The surface this antibody Fv covered on valyl-tRNA synthetase from Pseudomonas was mostly helical, with alanines, methionines and phenylalanines lying among charged lysines and glutamates.

Target sequence: MKKLLILALAVFSLAANADENMNKCKKISAMAGEAMEARQRGDLLEDAMASVGDQSKFSNAVVMKAYGAPIGLSARLKEKAVVEFRNEAFAECYQAFN

Starting Fv: VH: QVQLQESGPGLVKPSETLSLTCTVSGFSISGNSWHWVRQAPGKGLEWLGVIRFGGRTYYNTPFTSRLTISVDTSKNQFSLKLSSVTAADTAVYYCARIFWIAEGHWGQGTLVTVSS VL: EIVLTQSPDFQSVTPKEKVTITCRASQSVYIDLHWYQQKPDQSPKLLIKHATELESGIPSRFSGSGSGTDFTLTINSLEAEDAATYYCQQEDGYTLTFGQGTKLEIK

Computed backbone of the complex, before any changes:
Amino acid sequence: MKKLLILALAVFSLAANADENMNKCKKISAMAGEAMEARQRGDLLEDAMASVGDQSKFSNAVVMKAYGAPIGLSARLKEKAVVEFRNEAFAECYQAFN
Amino acid sequence: QVQLQESGPGLVKPSETLSLTCTVSGFSISGNSWHWVRQAPGKGLEWLGVIRFGGRTYYNTPFTSRLTISVDTSKNQFSLKLSSVTAADTAVYYCARIFWIAEGHWGQGTLVTVSS
Amino acid sequence: EIVLTQSPDFQSVTPKEKVTITCRASQSVYIDLHWYQQKPDQSPKLLIKHATELESGIPSRFSGSGSGTDFTLTINSLEAEDAATYYCQQEDGYTLTFGQGTKLEIK
């Protein structure tokens, strides 16, 4: 947990910054959404790893997890997969900070 | 602190449904993925399945016809039902959150014995 | 379906010695291979993430190596408290697989 959350984030104080922690979790959620969008489009994994996030072990792990999900059979199912994955990432990030 | 606690009957008759509940405390069950893992006496760990955010489930192949995992957000609980049990289903059952972005957490496990 | 095969199934070891446990995957899992320790009557405890990353709070005598199909857990200078069963675990999307386990006992 602690190592995962140190990536591109700065911690200024324990009380500081519900807003700042919220913003960090929104960025992680957005990155997760991009990863699942790439998966749902059928992009090659290496291309997704190159274009999503910052190519850190953390962002690559997010892309790898997205690529384990099935590709939806319809546009609605593809969009649902994206929304669910990004919300999962947000919720886990939120737990880690709060 | 996050805690997971399994509960349910310790004895189930053959052919009946094994039913367990995992109560989560210390954070919300919403927005997370929740797993069931079992361990027969003297044997290794066997993954049963997961329920994801949004309610989608994935089950280990041998259990797809017998296993149901569900969530009750109002009670902050998720549940397992395994139908048509036999003696082979005797095991310690664990509920767990497996690490990903946040750290994982395991329940202490509960023994379920399938016997007449 | 990915099968994880550990070796050995059982090992009796003298304190202070180096212990090596292997895990082979039936297909490449890249670095998505993790190691757990389980003591009698306890839940599994995560030791190593992503083949090589030591989990917080785990003693540095534990290390992991490998990628692809062949992975190794090493305990340098075994301690009595390390007597336990060890499992490798992989994740393929949302599904999990565990190895069959390796039991370590102290001589």

Numbering runs sequentially along each chain and follows no antibody scheme. Binder residues are marked heavy or light, and all others belong to the target. At the start, the heavy loops lay mainly along E84 to Q95, while the light loops met M64, K65 and A69.

Every structure and outcome here was computed, and none was measured in an assay. Each mutant was made from the working design, the best so far, and compared with it.

## Heavy W100L

Heavy W100, in CDR-H3, lay against V62, K65, F85, E88, A89 and E92. The predicted outcome of heavy W100L was a large loss of binding, so tryptophan stayed. The mutant could not be placed reliably on the target. Leucine was probably too small to span the two helical stretches that the indole ring had bridged.

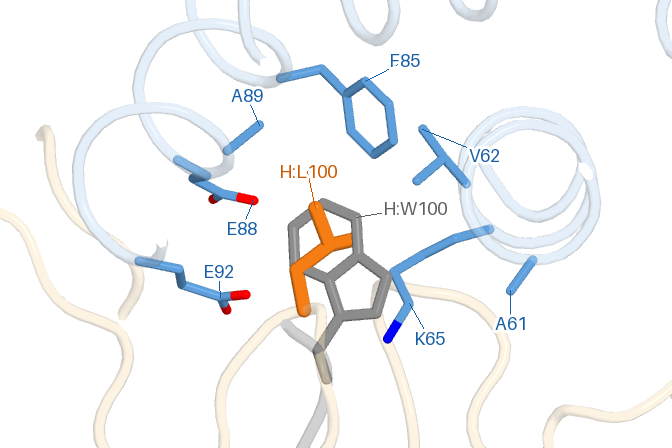
Heavy W100L is shown with the old side chain gray, the new one orange and target residues, including K65, F85 and E92, blue. These views use one predicted model apiece and draw its polar contacts as dashes; the text follows the consensus of the predictions, so the two can differ.

## Heavy S33Y

Heavy S33, in CDR-H1, only grazed E88. In silico, the heavy S33Y mutant's affinity declined steeply relative to the working design, and it was dropped. No trustworthy complex emerged, so crowding by the much larger ring is only a plausible explanation.

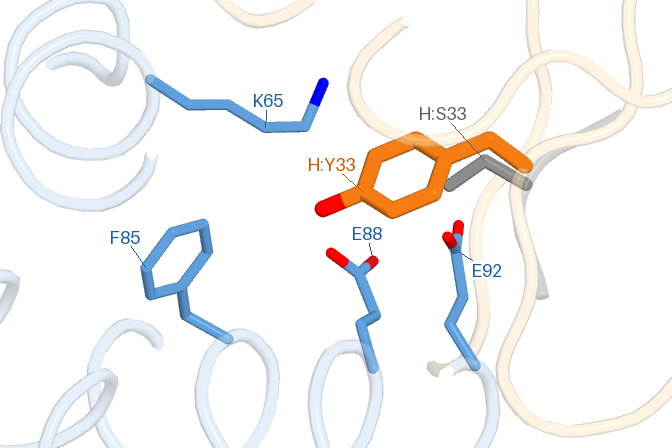
Heavy S33Y is laid onto the earlier design's pose, beside K65, F85, E88 and E92.

## Heavy F53Y

Heavy F53, in CDR-H2, rested on E84, N87 and E88. The heavy F53Y mutant's predicted affinity was lower than the working design's, and phenylalanine remained. Its placement was too uncertain to reveal new contacts. The added hydroxyl may have had to shed water without finding a partner.

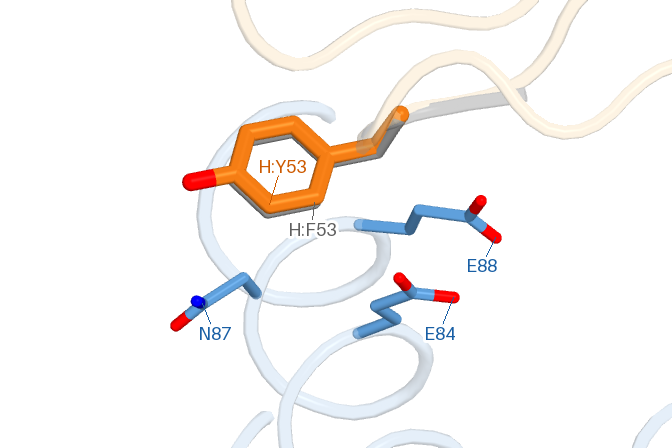
Heavy F53Y is shown with E84, N87 and E88.

## Light D32N

Light D32, in CDR-L1, made faint contact with M64. Light D32N pushed predicted binding upward and entered the working design. The asparagine brushed A61 and M64. Elsewhere, light Y94 left A69 to meet F85 and hydrogen-bond with E88, while heavy R56 lost its salt bridge to E84. Asparagine keeps nearly the shape of aspartate without the charge, which probably suited this nonpolar patch.

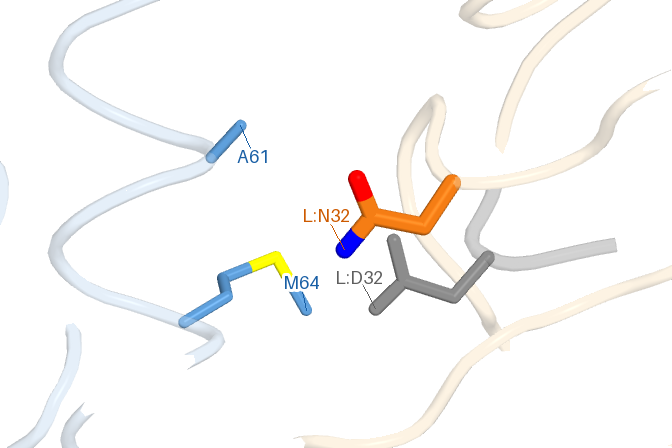
Light D32N is shown beside A61 and M64.

## Heavy G104A

Heavy G104, in CDR-H3, had no lasting contact with the target. The computed outcome of heavy G104A was a large loss of binding, and glycine was kept. The mutant had no dependable pose, and contacts did not explain the result. Glycine allows backbone angles that alanine disfavors, and the loop may have needed them.

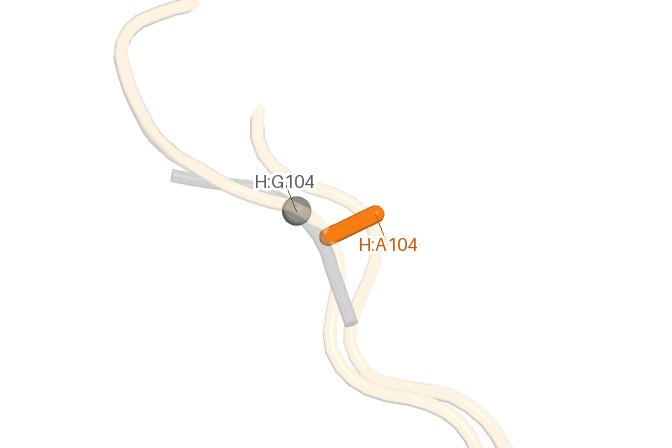
Heavy G104A is shown with no target residue near enough to draw.

## Light D92S

Light D92, in CDR-L3, did not consistently reach the target. In silico, the light D92S mutant's affinity improved, and it became the working design. The serine just reached G68, light Y30 gained A61, and heavy R56 regained its salt bridge to E84, though close to the like-charged K80. Heavy I101 lost C93, and hydrogen bonds from light Y30 to N60 and light T52 to K57 disappeared. These mixed changes offered no clear cause, although shedding an unpaired charge may have helped.

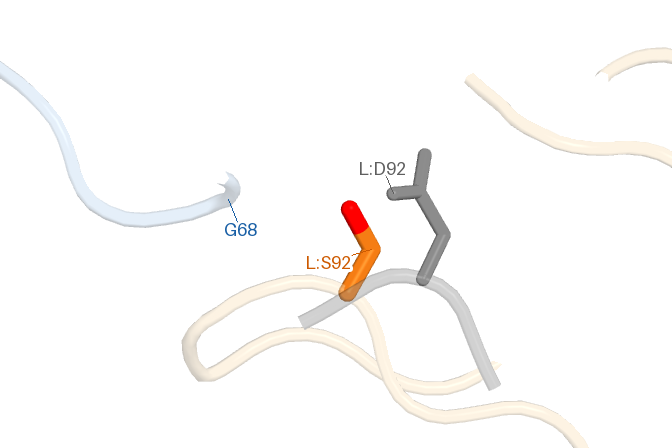
Light D92S is shown next to G68.

## Heavy A102L

Heavy A102, in CDR-H3, sat against E92 and A96 and hydrogen-bonded to E92 through its backbone. The heavy A102L mutant's modelled affinity was far lower than the working design's, so it was set aside. Its position on the target was unresolved. A backbone held so close to a helix probably left little room for leucine.

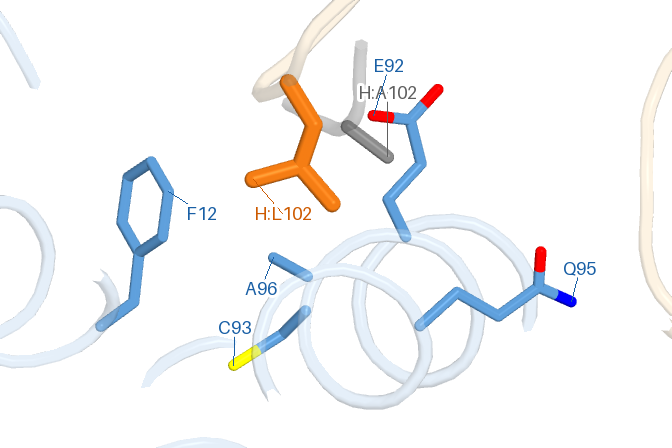
Heavy A102L is shown with nearby residues including E92, Q95 and A96.

## Heavy G31L

Heavy G31, in CDR-H1, skimmed A91 and Q95. Heavy G31L pushed computed binding upward and was carried forward. The leucine made only marginal contact with A91, and the salt bridge from heavy R56 to E84 was lost again. The contacts did not account for this gain.

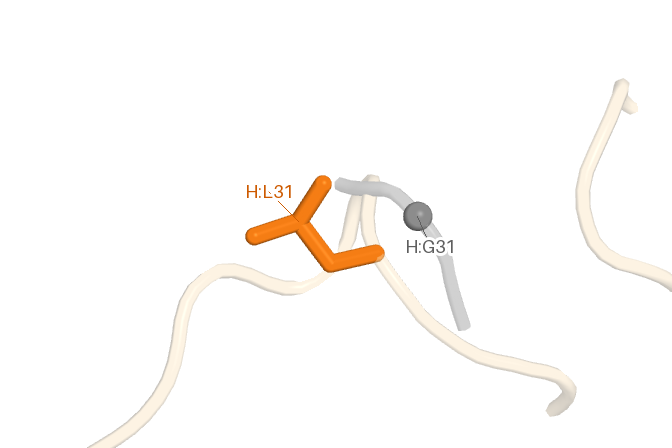
Heavy G31L is shown without target residues, none being close enough to draw.

## Heavy A102L with heavy L31 present

Heavy A102 still touched E92 and held its backbone hydrogen bond there. The predicted outcome of heavy A102L on this background was again a large loss of binding, and alanine stayed. This time the leucine could be seen against A96, with its hold on E92 gone. Heavy Y58 lost P70, while light Y30 gained a hydrogen bond to N60. The extra bulk seems to have levered the backbone away from E92.

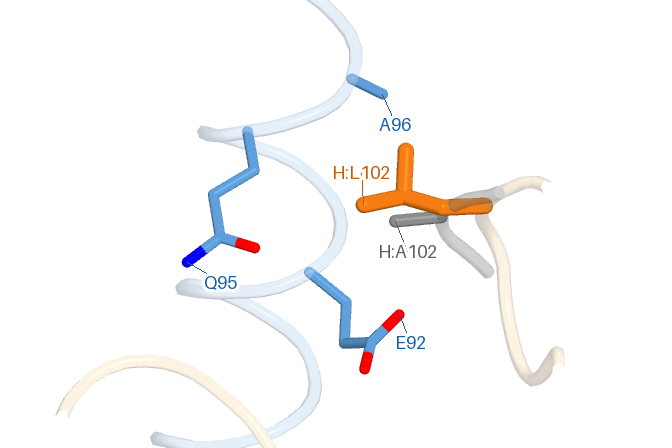
Heavy A102L is shown with E92, Q95 and A96.

## Heavy W100F

In the working design, heavy W100 contacted K65, F85, E88, A89 and E92. In silico, the heavy W100F mutant's affinity declined sharply, and it was discarded. The phenyl ring settled toward A61, V62 and K65, giving up F85, E88 and A89. Its backbone gained a hydrogen bond to E92 as heavy A102 lost its own. An aromatic ring alone was apparently insufficient without the reach of the indole.

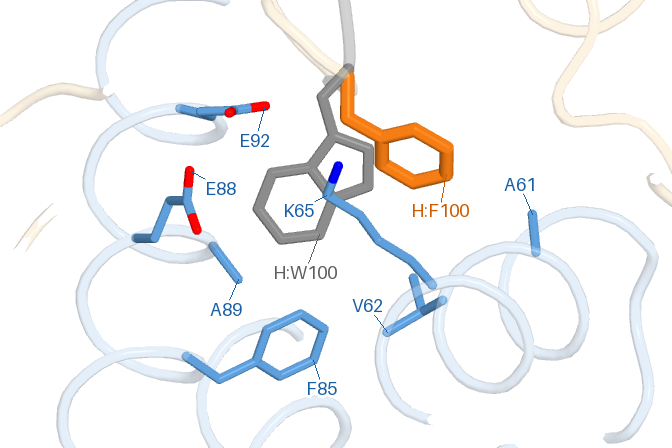
Heavy W100F is shown among A61, V62, K65, F85, E88, A89 and E92.

## Light I31Q

Light I31, in CDR-L1, leaned on K57 and A61. The light I31Q mutant's expected affinity was lower than the working design's, so isoleucine remained. Glutamine kept K57 but lost A61, and neighboring light Y30 came away from N60 and A61. New contacts to K57 from light H50 and light T52 did not make up the difference. The branched, nonpolar isoleucine may have helped seat the loop.

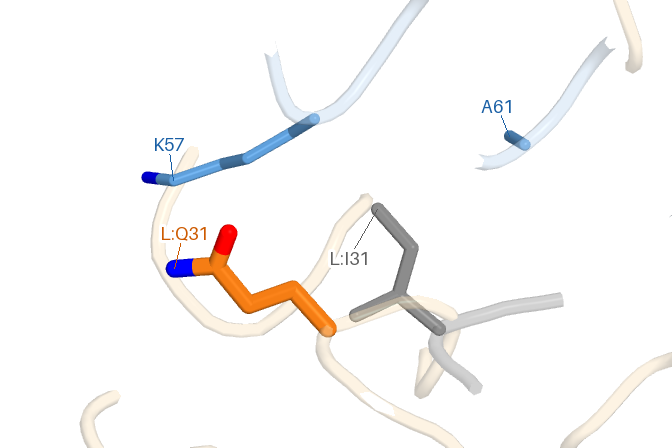
Light I31Q is shown with K57 and A61.

## Light N32H

By this stage light N32 lay against A61 and M64 and hydrogen-bonded to the backbone of A61. Light N32H pushed predicted binding far downward and was not kept. Histidine bonded to the backbone of M64 instead and touched M64 and K65, while light Y30 lost A61 and light I31 lost K57. The larger ring probably shifted CDR-L1 along the helix, so the replacement hydrogen bond came at its neighbors' expense.

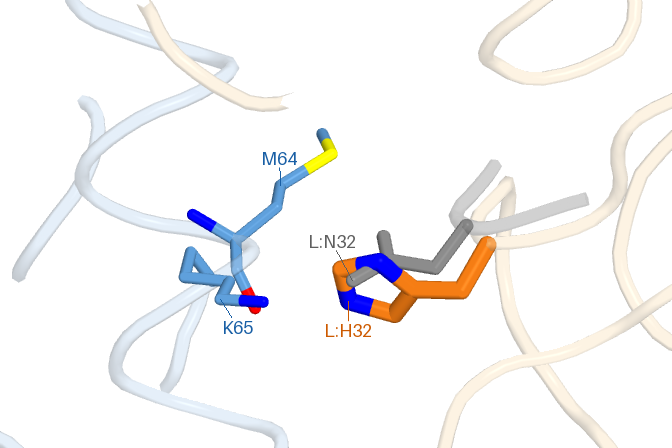
Light N32H is shown with M64 and K65, the old binder laid onto the new pose.

## Light I31F

Light I31, still against K57 and A61, was next changed to an aromatic residue. The modelled outcome of light I31F was a loss of binding, leaving the working design unchanged. Like glutamine, phenylalanine retained only K57, and light Y30 again lost N60 and A61. That polar and nonpolar replacements behaved alike suggests that isoleucine's shape mattered beyond its hydrophobicity.

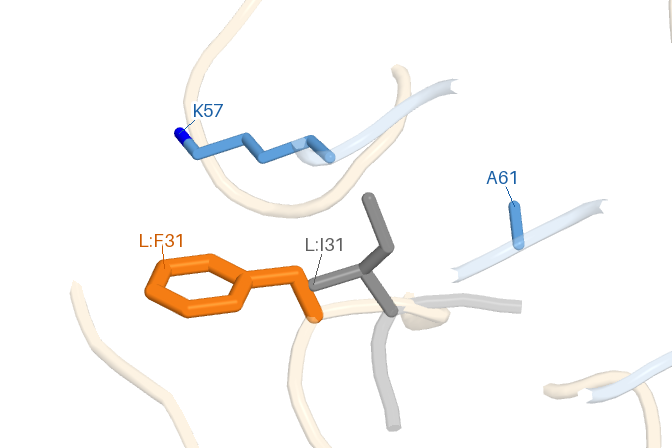
Light I31F is shown beside K57 and A61.

## Heavy F53M

Heavy F53 now rested on N87 and E88. In silico, the heavy F53M mutant's affinity improved over the working design, which it replaced. Methionine kept those contacts and added A91. Heavy R52 and heavy R56 formed salt bridges with E84, and light G93 gained a backbone-to-backbone hydrogen bond with K65, although heavy S33 lost a hydrogen bond to E88. A flexible nonpolar chain may have followed the helix better than the rigid ring of phenylalanine or tyrosine.

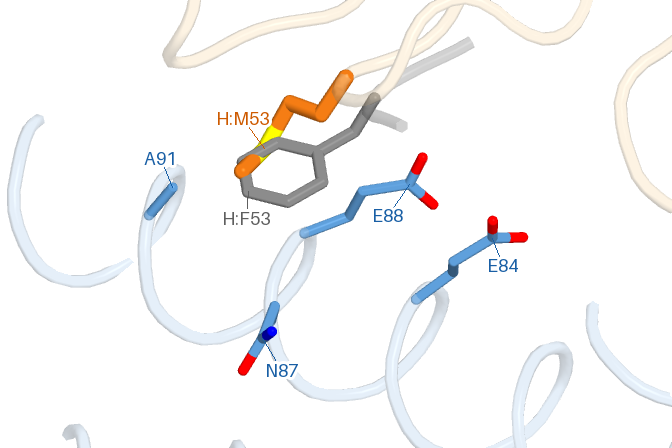
Heavy F53M is shown with E84, N87, E88 and A91.

## Light N32D

Light N32 touched A61 and hydrogen-bonded to its backbone, and light N32D restored the starting residue. The mutant's predicted affinity was lower than the working design's, so asparagine stayed. Aspartate only brushed A61, M64 and K65, and light Y30 and light I31 both lost A61. An amide can donate a hydrogen bond to a backbone carbonyl, whereas a carboxylate cannot, which may explain the results in both directions.

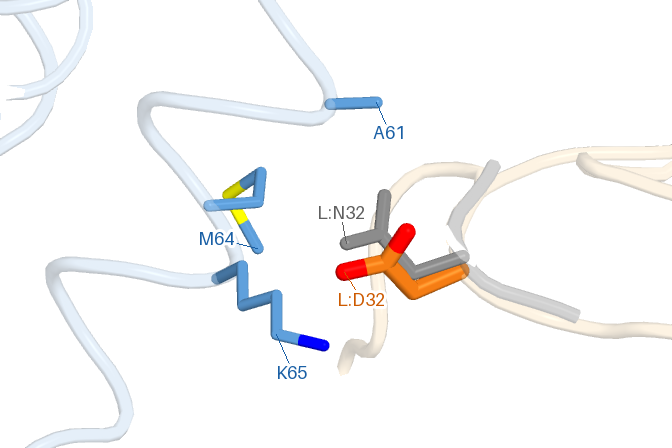
Light N32D is shown near A61, M64 and K65.

## Heavy W100E

Heavy W100 lay against the positive K65 as well as F85, E88, A89 and E92. Heavy W100E pushed computed binding steeply downward and was rejected. Glutamate formed a salt bridge with K65 and a backbone hydrogen bond to E92, but the ring's packing vanished, and heavy I101 lost A89. An ion pair probably could not repay the lost nonpolar surface, especially with the acidic E88 and E92 nearby.

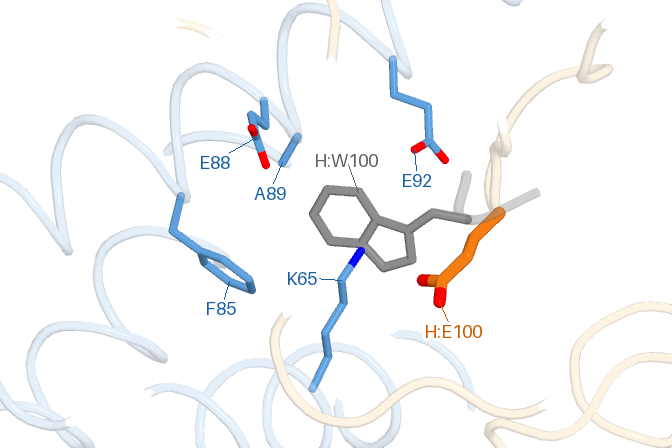
Heavy W100E is shown with K65, F85, E88, A89 and E92.

## Light Y30N

Light Y30, in CDR-L1, spread across M49, N60, A61 and M64. The predicted outcome of light Y30N was a large loss of binding, and tyrosine was retained. Asparagine reached only M64, and the backbone bond between light G93 and K65 was lost. The short polar side chain was probably unable to cover this largely nonpolar patch.

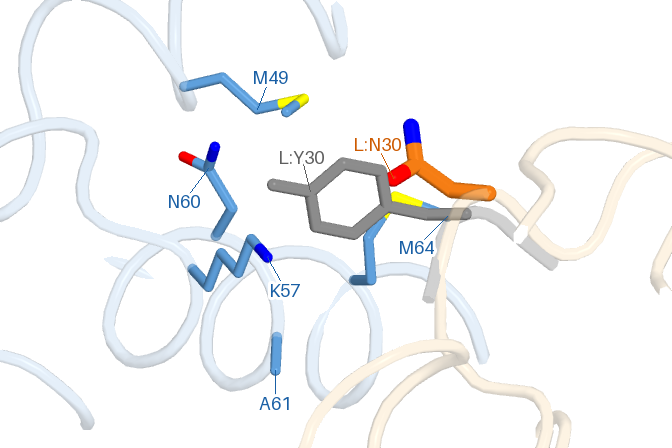
Light Y30N is shown with M49, K57, N60, A61 and M64.

## Heavy W100Y

Heavy W100, against K65, F85, E88, A89 and E92, was changed to tyrosine. In silico, the heavy W100Y mutant's affinity fell far below the working design's, and it was not adopted. Tyrosine made a backbone hydrogen bond to E92 but reproduced none of the packing. Heavy R52 also lost its salt bridge to E84, and heavy M53 lost A91. Together with leucine, phenylalanine and glutamate, this pointed to a site fitted to the broad indole.

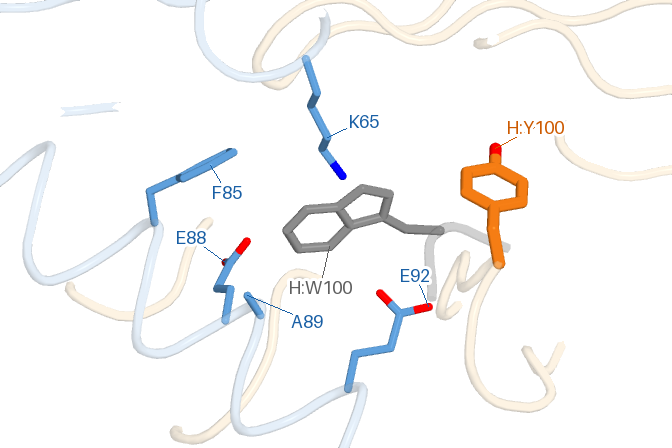
Heavy W100Y is shown among K65, F85, E88, A89 and E92.

## The final design and the target's preferences

The best design was heavy G31L + heavy F53M + light D32N + light D92S. It was predicted to bind far better than the start, and its interface was modelled with confidence.

Final Fv: VH: QVQLQESGPGLVKPSETLSLTCTVSGFSISLNSWHWVRQAPGKGLEWLGVIRMGGRTYYNTPFTSRLTISVDTSKNQFSLKLSSVTAADTAVYYCARIFWIAEGHWGQGTLVTVSS VL: EIVLTQSPDFQSVTPKEKVTITCRASQSVYINLHWYQQKPDQSPKLLIKHATELESGIPSRFSGSGSGTDFTLTINSLEAEDAATYYCQQESGYTLTFGQGTKLEIK

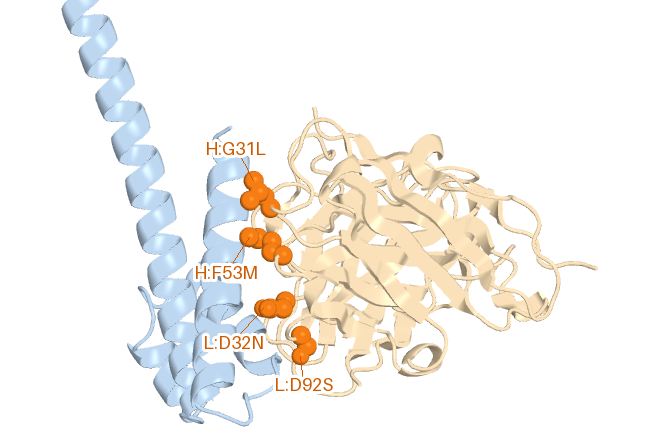
The whole final complex is shown with the target pale blue, the binder pale orange and the side chains that differ from the start as orange spheres.

The predictions favor an interface centered on CDR-H3, with tryptophan at heavy 100 reaching from K65 to F85 and A89, and the backbones of heavy I101 and heavy A102 bonded to E92. They favor small residues at heavy 33 and heavy 102, and glycine at heavy 104. In CDR-H2, flexible methionine is preferred at heavy 53, while heavy R52 pairs with E84 and E88 and heavy R56 with E84, though neither arginine was varied.

On the light side, the models favor a broad tyrosine at light 30, a branched isoleucine at light 31 and a compact, neutral hydrogen-bond donor at light 32, all gathered around A61. Light E91, also untested, pairs with K65. Serine at light 92 and leucine at heavy 31 are favored for less clear reasons.

The predictions argue against aspartate at light 32 or light 92, against bulk where the loops approach the helices closely, and against trading the wide rings of heavy W100 and light Y30 for smaller side chains, even when a new salt bridge or hydrogen bond comes with the trade.